# Mutations in a minibinder designed against RecX

The target was the regulatory protein RecX from Bacteroidota.

Target sequence: MKEVSENNVYKEALSKLEHYCAYQERCTIEIQQKLKDYDLSADDKKNLISHLIDSDLLNENRFALQYSRGKFRIKEWGKFRIQRQLRSKRISEETIQHALDQLDPNEYIEVFNALAIRKLEGIKTDHSLRKRKKLADLLLYRGWESELVYDKVRELIP

Starting binder sequence: MMTPEQKKEFEELLEILENAGPDGFYDFLSLLKVPETLSSEQIFDLHMAAMEKFGKTEEDLED

Computed backbone of the complex, before any changes:
Amino acid sequence: MKEVSENNVYKEALSKLEHYCAYQERCTIEIQQKLKDYDLSADDKKNLISHLIDSDLLNENRFALQYSRGKFRIKEWGKFRIQRQLRSKRISEETIQHALDQLDPNEYIEVFNALAIRKLEGIKTDHSLRKRKKLADLLLYRGWESELVYDKVRELIP
Amino acid sequence: MMTPEQKKEFEELLEILENAGPDGFYDFLSLLKVPETLSSEQIFDLHMAAMEKFGKTEEDLED
Repeated sequence: MKEVSENNVYKEALSKLEHYCAYQERCTIEIQQKLKDYDLSADDKKNLISHLIDSDLLNENRFALQYSRGKFRIKEWGKFRIQRQLRSKRISEETIQHALDQLDPNEYIEVFNALAIRKLEGIKTDHSLRKRKKLADLLLYRGWESELVYDKVRELIP
Repeated sequence: MMTPEQKKEFEELLEILENAGPDGFYDFLSLLKVPETLSSEQIFDLHMAAMEKFGKTEEDLED
């Protein structure tokens, strides 16, 4: 008897990837990484990914929106840090920009202000110039816009 | 899209970073805070490049 057909490996992979997508939003790179566990041709992997897209289980717009909202709210990242991470996941520039544009502008400023105050409280030096530099460095590293950062630093540390 | 002036300054700062010695991290970050031409995105990109070159973490900045 010949070995198990490629259709059986394909169906197993598809079932596992459907559950993988159902558990949480995924991007294409995550699916490609998971597919390395299966003995499938490049064409079969491409067909499997196309199926996940066609059935709306894999949607990079939804992924980017959820990723952006999550990193913003939980990690308090600004737009440039979120953008960098989405680029590393090979999300298109158009999809990234759309996701970032959906962040609520009022909430964006509120989270930034709260973060700035909280980070200032953790800075140990009492020298004003060093405080300003440290706070700016911390906020810039999290990807917040330089205009927001410099204005806030001057406000909080006159 | 970068203006010609922004592109020139960005490339100059990348060269400075590339040539920075092992103790040049904070000096480089101070250069980023004298911006009249750099965009917010350029400042972030250069900041991240510096963090990566010097192996710095957010905890290092808090210290």

All structures and binding effects described here were predicted by computation, and none was measured.

## 1. Aspartate in place of Ser30

Binder Ser30, in helix 2, only grazed target Lys133. For the aspartate variant, the predicted strength of binding grew. Asp30 lay against Lys133 and formed a salt bridge with it, so the gain probably came from giving the lysine an oppositely charged partner. This variant became the template, the best design so far and the basis for further mutation.

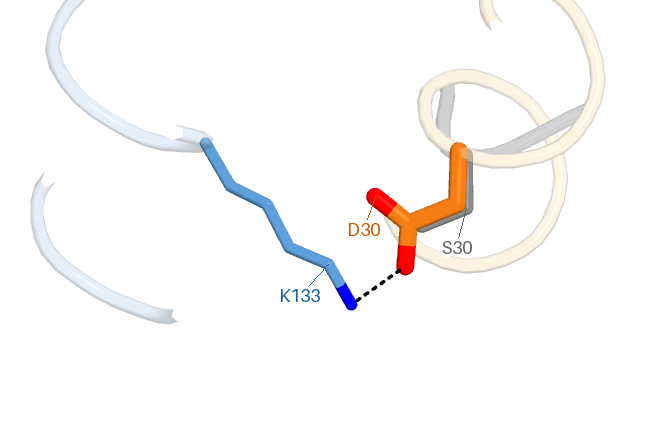
Aspartate in place of binder Ser30 near target Lys133, with the old side chain in gray, the new one in orange and the target in blue. Each close-up shows one of several predicted models, with close polar atoms joined by dashes; the text counts only contacts that most of the models share.

## 2. Aspartate in place of Glu58

Glu58, in binder helix 4, formed salt bridges with target Lys119 and Arg142 and rested against Tyr141. Introduced into the binder, aspartate gave a predicted affinity that was severely compromised, and the template was retained. Asp58 kept the Arg142 and Tyr141 contacts but paired with Arg81 instead of Lys119, while binder Leu61 lost contact with target Asp137. Because the charge was unchanged, the shorter reach was the likely problem.

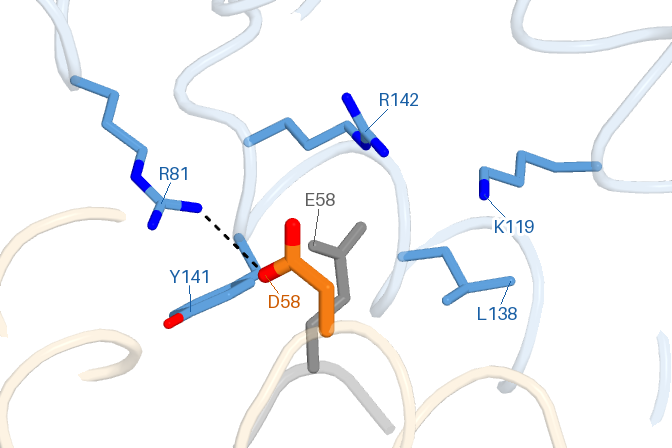
Aspartate in place of binder Glu58, with target Arg81, Lys119, Leu138, Tyr141 and Arg142.

## 3. Valine in place of Phe44

The ring of Phe44, in binder helix 3, lay against target Phe80, Arg81, Arg84 and Gly143. Scoring the valine mutation suggested much poorer binding to the target, and it was discarded. Val44 still reached Phe80 and Gly143 but neither arginine. New contacts of binder His47 with target Leu140 and binder Met48 with target Arg81 apparently could not replace the broad surface of the ring.

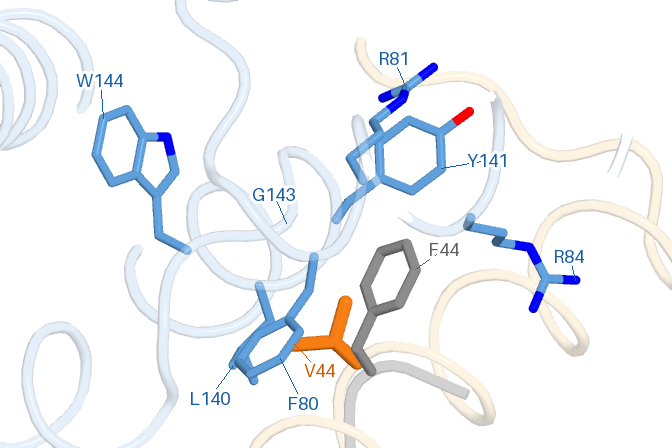
Valine in place of binder Phe44, with target residues including Phe80, Arg81, Arg84 and Gly143.

## 4. Lysine in place of Glu62

Binder Glu62, in helix 4, made a salt bridge with target Lys119 and touched Leu138. The lysine variant was flagged as probably binding more loosely than the template, which was kept. Both contacts disappeared, and Lys62 brought its positive charge close to Lys119. An attraction had presumably become a repulsion.

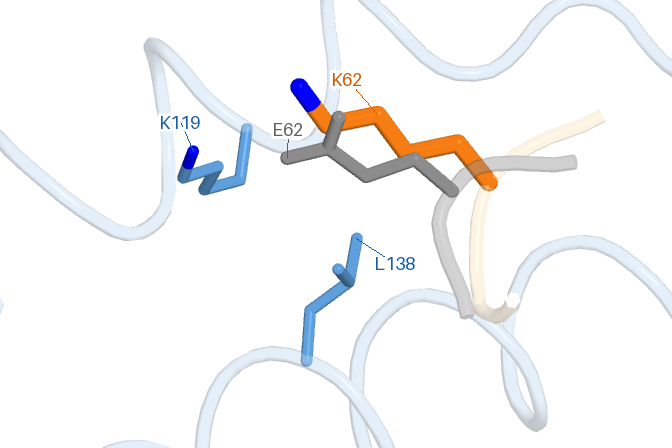
Lysine in place of binder Glu62, with target Lys119 and Leu138.

## 5. Glutamate in place of Lys33

From binder helix 2, Lys33 formed a salt bridge with target Asp137 and leaned on Tyr150. For the glutamate variant, the computed strength of binding shrank sharply, so Lys33 stayed. Glu33 preserved the Tyr150 contact but set its carboxylate near that of Asp137. The penalty thus appeared to be electrostatic: although the target's binding surface was largely basic, this spot favored a positive partner.

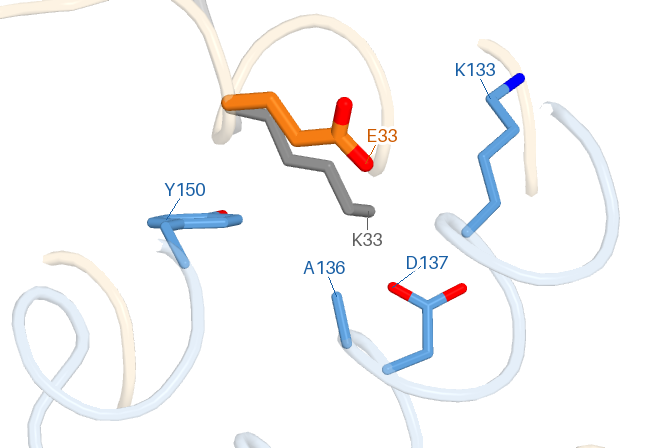
Glutamate in place of binder Lys33, with target Lys133, Ala136, Asp137 and Tyr150.

## 6. Tyrosine in place of Asp30

In the template, Asp30 of helix 2 lay against target Lys133 and formed a salt bridge with it. Tyrosine at this position gave a modelled affinity that was greatly reduced, and the aspartate was retained. Like the original serine, Tyr30 was uncharged and scarcely met the lysine. Together, these residues suggested that the position rewarded negative charge and had little use for a large ring.

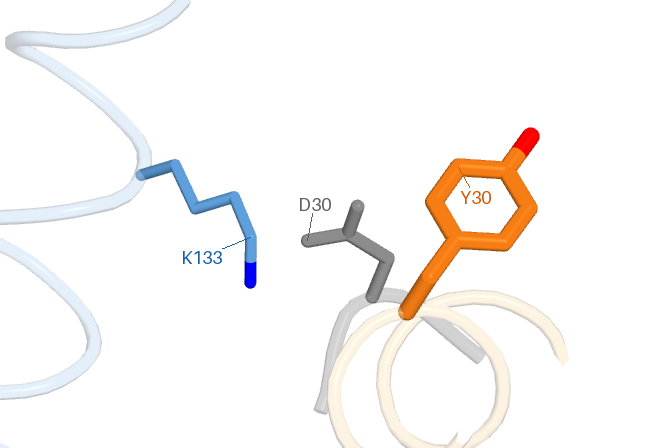
Tyrosine in place of binder Asp30, with target Lys133.

## 7. Histidine in place of Tyr26

Binder Tyr26, in helix 2, made only glancing contact with target Asp137. Scoring the histidine mutation suggested essentially unchanged binding, and it was not adopted. His26 lay against target Lys133 and formed hydrogen bonds with it, including through the backbone. However, binder Lys33 now also sat close to Lys133, and repulsion between the lysines may have offset the new bonds.

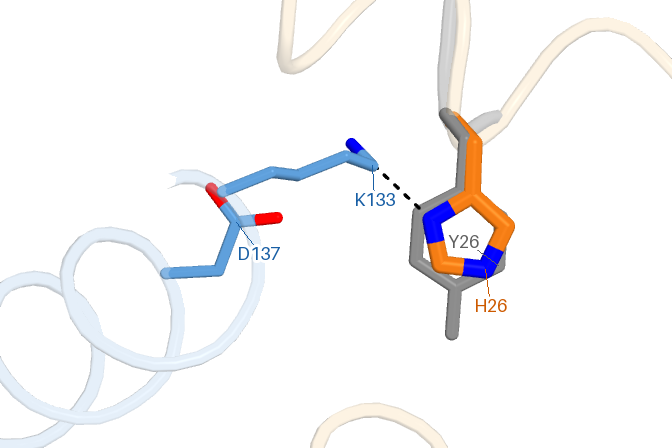
Histidine in place of binder Tyr26, with target Lys133 and Asp137.

## 8. Alanine in place of Met48

Met48, in binder helix 3, rested against target Arg84 and Tyr141. The alanine variant was predicted to be about indistinguishable from the template in affinity, and methionine was kept. Ala48 only brushed Arg84. Binder His47 meanwhile exchanged its packing against target Asp137 for a hydrogen bond to that residue's backbone, and gained contact with Leu140. Either the methionine contributed little or this adjustment compensated for its loss.

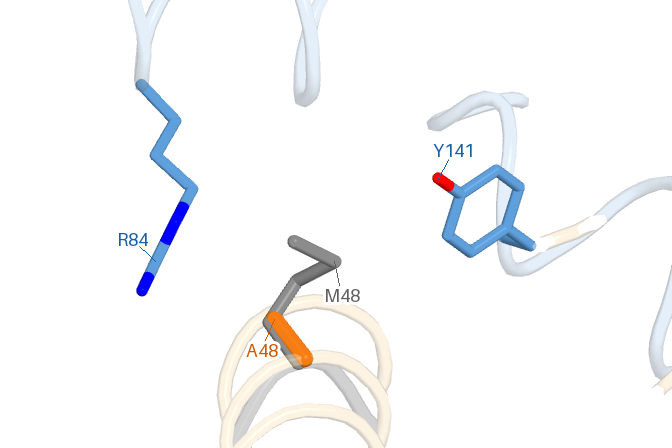
Alanine in place of binder Met48, with target Arg84 and Tyr141.

## 9. Phenylalanine in place of His47

Binder His47, in helix 3, lay against target Asp137 and Tyr141. For the phenylalanine variant, the expected strength of binding increased, making it the new template. Phe47 kept both contacts and also reached Leu140, so a larger, nonpolar ring plausibly suited the leucine and tyrosine surface better.

Elsewhere, binder Leu32 gained a backbone hydrogen bond to target Tyr150, and binder Ile43 met target Ser146. Binder Leu29 and Leu61 lost their contacts with target Asp137 and Leu138, respectively.

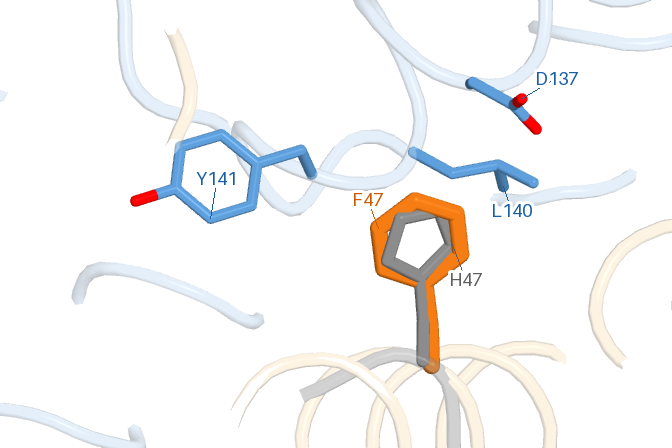
Phenylalanine in place of binder His47, with target Asp137, Leu140 and Tyr141.

## 10. Lysine in place of Ala49

Ala49, in binder helix 3, had no stable contact with the target. Once introduced, lysine gave a predicted affinity that was compromised, and the template stood. Lys49 made no stable contact either, although binder Ile43 lost its packing against target Leu140 and Ser146. The contacts offered no clear explanation, but added positive charge may have been unfavorable near a basic surface.

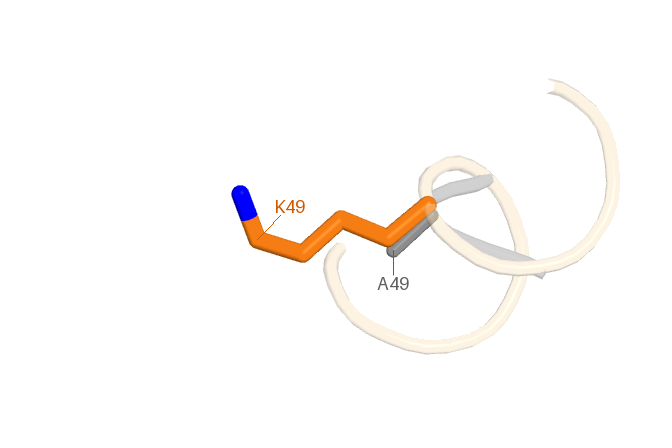
Lysine in place of binder Ala49, with no target residue close enough to be drawn.

## 11. Tyrosine in place of Asp45

Binder Asp45, in helix 3, lay just within reach of target Arg84. Scoring the tyrosine mutation suggested much the same binding to the target, and it was not carried forward. Tyr45 found no lasting partner, and binder Glu41 lost its hydrogen bond to target Gln83. Neither that bond nor the charge at position 45 seemed to contribute much.

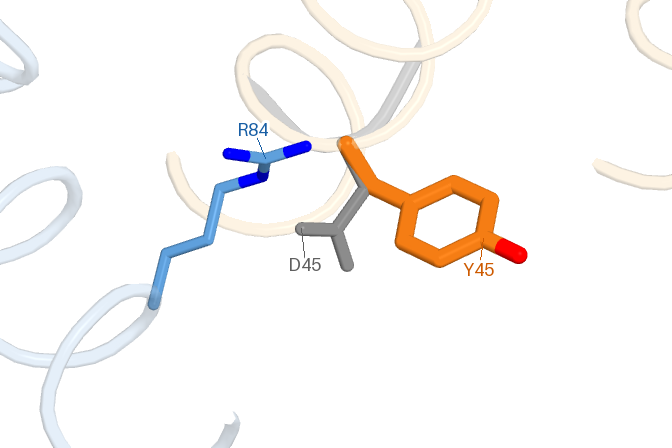
Tyrosine in place of binder Asp45, with target Arg84.

## 12. Glutamate in place of Val34

Val34, in binder helix 2, did not consistently touch the target. The glutamate variant was flagged as probably binding about as tightly as the template, which remained in use. Glu34 also stayed clear of the target, and binder Ile43 lost contact with target Leu140. With no partner in reach, the added negative charge presumably had little to offer.

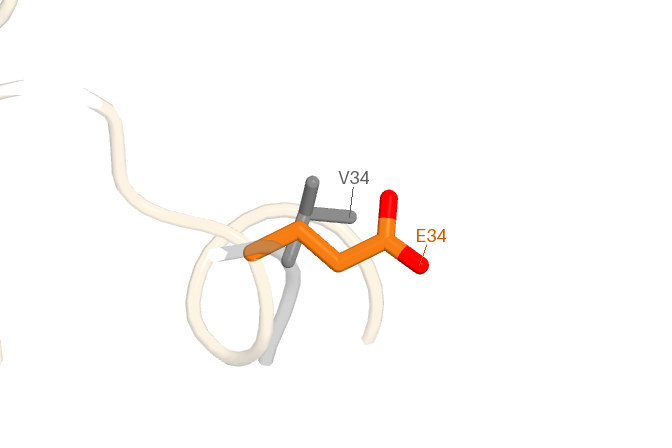
Glutamate in place of binder Val34, with no target residue close enough to be drawn.

## 13. Isoleucine in place of Phe44

In the template, Phe44 of helix 3 still contacted target Phe80, Arg81, Arg84 and Gly143. For the isoleucine variant, the predicted strength of binding fell steeply, and phenylalanine was retained. Like valine, Ile44 kept Phe80 and Gly143 but missed both arginines. Binder Asp45 gained a salt bridge with target Arg84, while binder Leu32 and Ile43 lost their respective links to target Tyr150 and Ser146.

The similar results for valine and isoleucine implied that hydrophobicity alone was insufficient. A flat aromatic ring, able to extend along arginine side chains, probably fitted this site better than a branched aliphatic group.

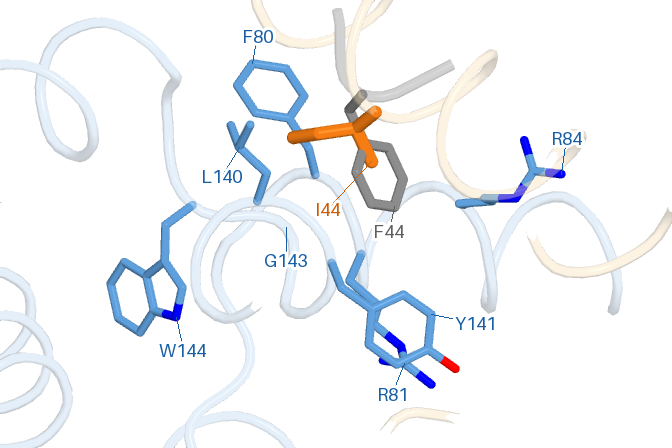
Isoleucine in place of binder Phe44, with target residues including Phe80, Arg81, Arg84 and Gly143.

## 14. Alanine in place of Pro35

Binder Pro35, in the loop after helix 2, had no persistent target contact. Introduced there, alanine gave a computed affinity that was improved, and this variant became the template. Ala35 made no persistent contact either. Binder Leu32 lost its backbone hydrogen bond to target Tyr150, and binder Ile43 its packing against target Leu140 and Ser146. The contacts therefore did not explain the gain; releasing the backbone from proline's constraint may have let the helices settle more favorably.

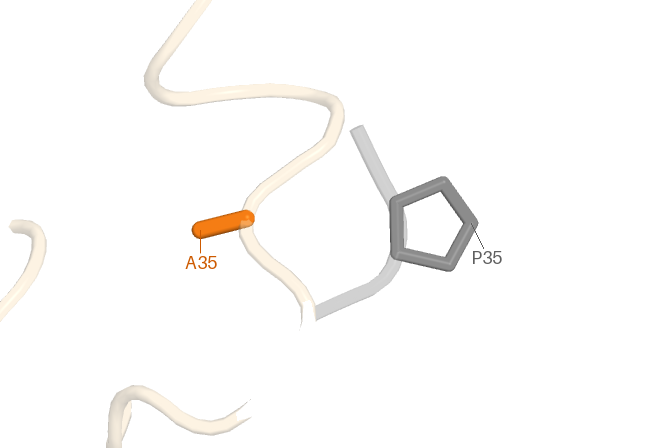
Alanine in place of binder Pro35, with the old binder superimposed on the new pose and no target residue close enough to be drawn.

## 15. Histidine in place of Ile43

Ile43, in binder helix 3, now only skimmed target Ser146 and Tyr150. Scoring the histidine mutation suggested far poorer binding, and the template was kept. His43 lay against target Leu140, Ser146 and Tyr150 and formed a hydrogen bond with the tyrosine. However, binder Lys33 lost its salt bridge with target Asp137, and both it and binder Asp30 stopped packing against target Lys133. The local gains appeared to be outweighed by the disturbance to helix 2.

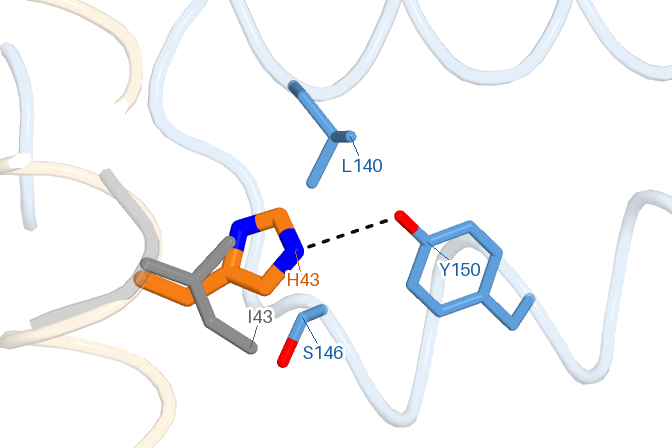
Histidine in place of binder Ile43, with target Leu140, Ser146 and Tyr150.

## 16. Methionine in place of Leu32

Binder Leu32, in helix 2, had marginal contact with target Tyr150. The methionine variant was predicted to bind much more loosely than the template and was set aside. Met32 had no stable target contact. Although binder Ile43 regained target Leu140, binder Asp30 and Lys33 lost their packing against target Lys133, and Lys33 also left target Tyr150. Leucine may have served mainly to hold helix 2 in position.

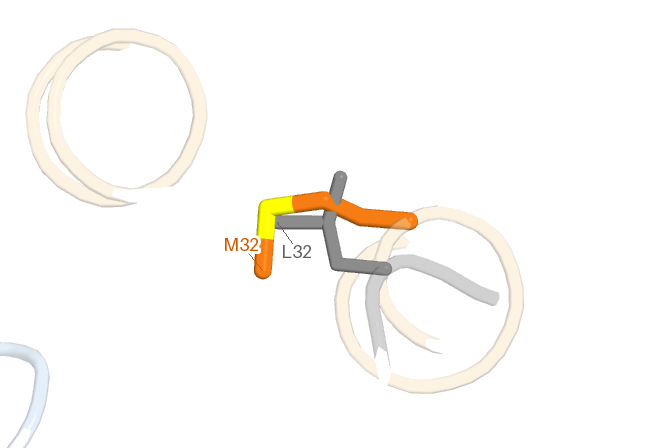
Methionine in place of binder Leu32, with no target residue close enough to be drawn.

## 17. Lysine in place of Met48

Met48 of binder helix 3 lay against target Arg84 and Tyr141. For the lysine variant, the predicted strength of binding shrank drastically, and the template was unchanged. The complex could not be modelled with confidence, so no new contacts could be assigned. Since alanine had been tolerated in an earlier template, a positive charge beside Arg84 was a likelier cause than loss of the methionine.

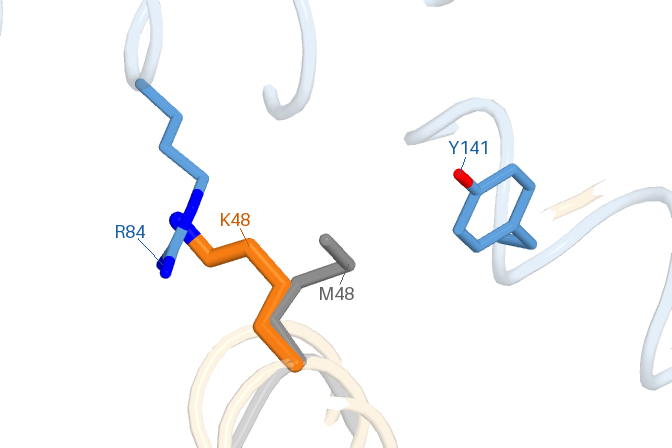
Lysine in place of binder Met48, with the variant superimposed on the earlier design's pose beside target Arg84 and Tyr141.

## Final design

The best design was variant 14, which combined aspartate in place of Ser30, phenylalanine in place of His47 and alanine in place of Pro35. It was predicted to bind far better than the starting design, and its interface was modelled with confidence.

Final binder sequence: MMTPEQKKEFEELLEILENAGPDGFYDFLDLLKVAETLSSEQIFDLFMAAMEKFGKTEEDLED

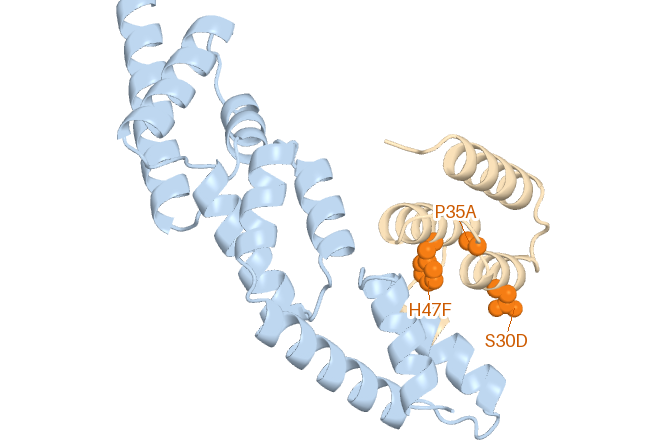
The whole final complex, with the target in pale blue, the binder in pale orange and side chains differing from the start as orange spheres.

## What the predictions favored against RecX

At the center of the interface, the predictions favored aromatic rings on binder helix 3: Phe44 against target Phe80, Arg81, Arg84 and Gly143, and Phe47 against target Asp137, Leu140 and Tyr141. Binder position 48 accepted either uncharged residue examined, methionine or alanine. Binder Ser40, Glu41, Met51, Leu61 and Asp63 also contacted the target but were not varied.

Around this center, the predictions favored individually matched charges: binder Asp30 with target Lys133, binder Lys33 with target Asp137, binder Glu58 with target Arg142, and binder Glu62 with target Lys119. Away from direct contact, they preferred leucine to methionine at binder position 32 and alanine to proline at 35.

They disfavored branched aliphatic residues at binder position 44, tyrosine at 30, a shorter acid at 58, reversed charges at 33 and 62, and lysine at 48 or 49. They also disfavored histidine at 43, whose additional contacts came with the loss of an established salt bridge.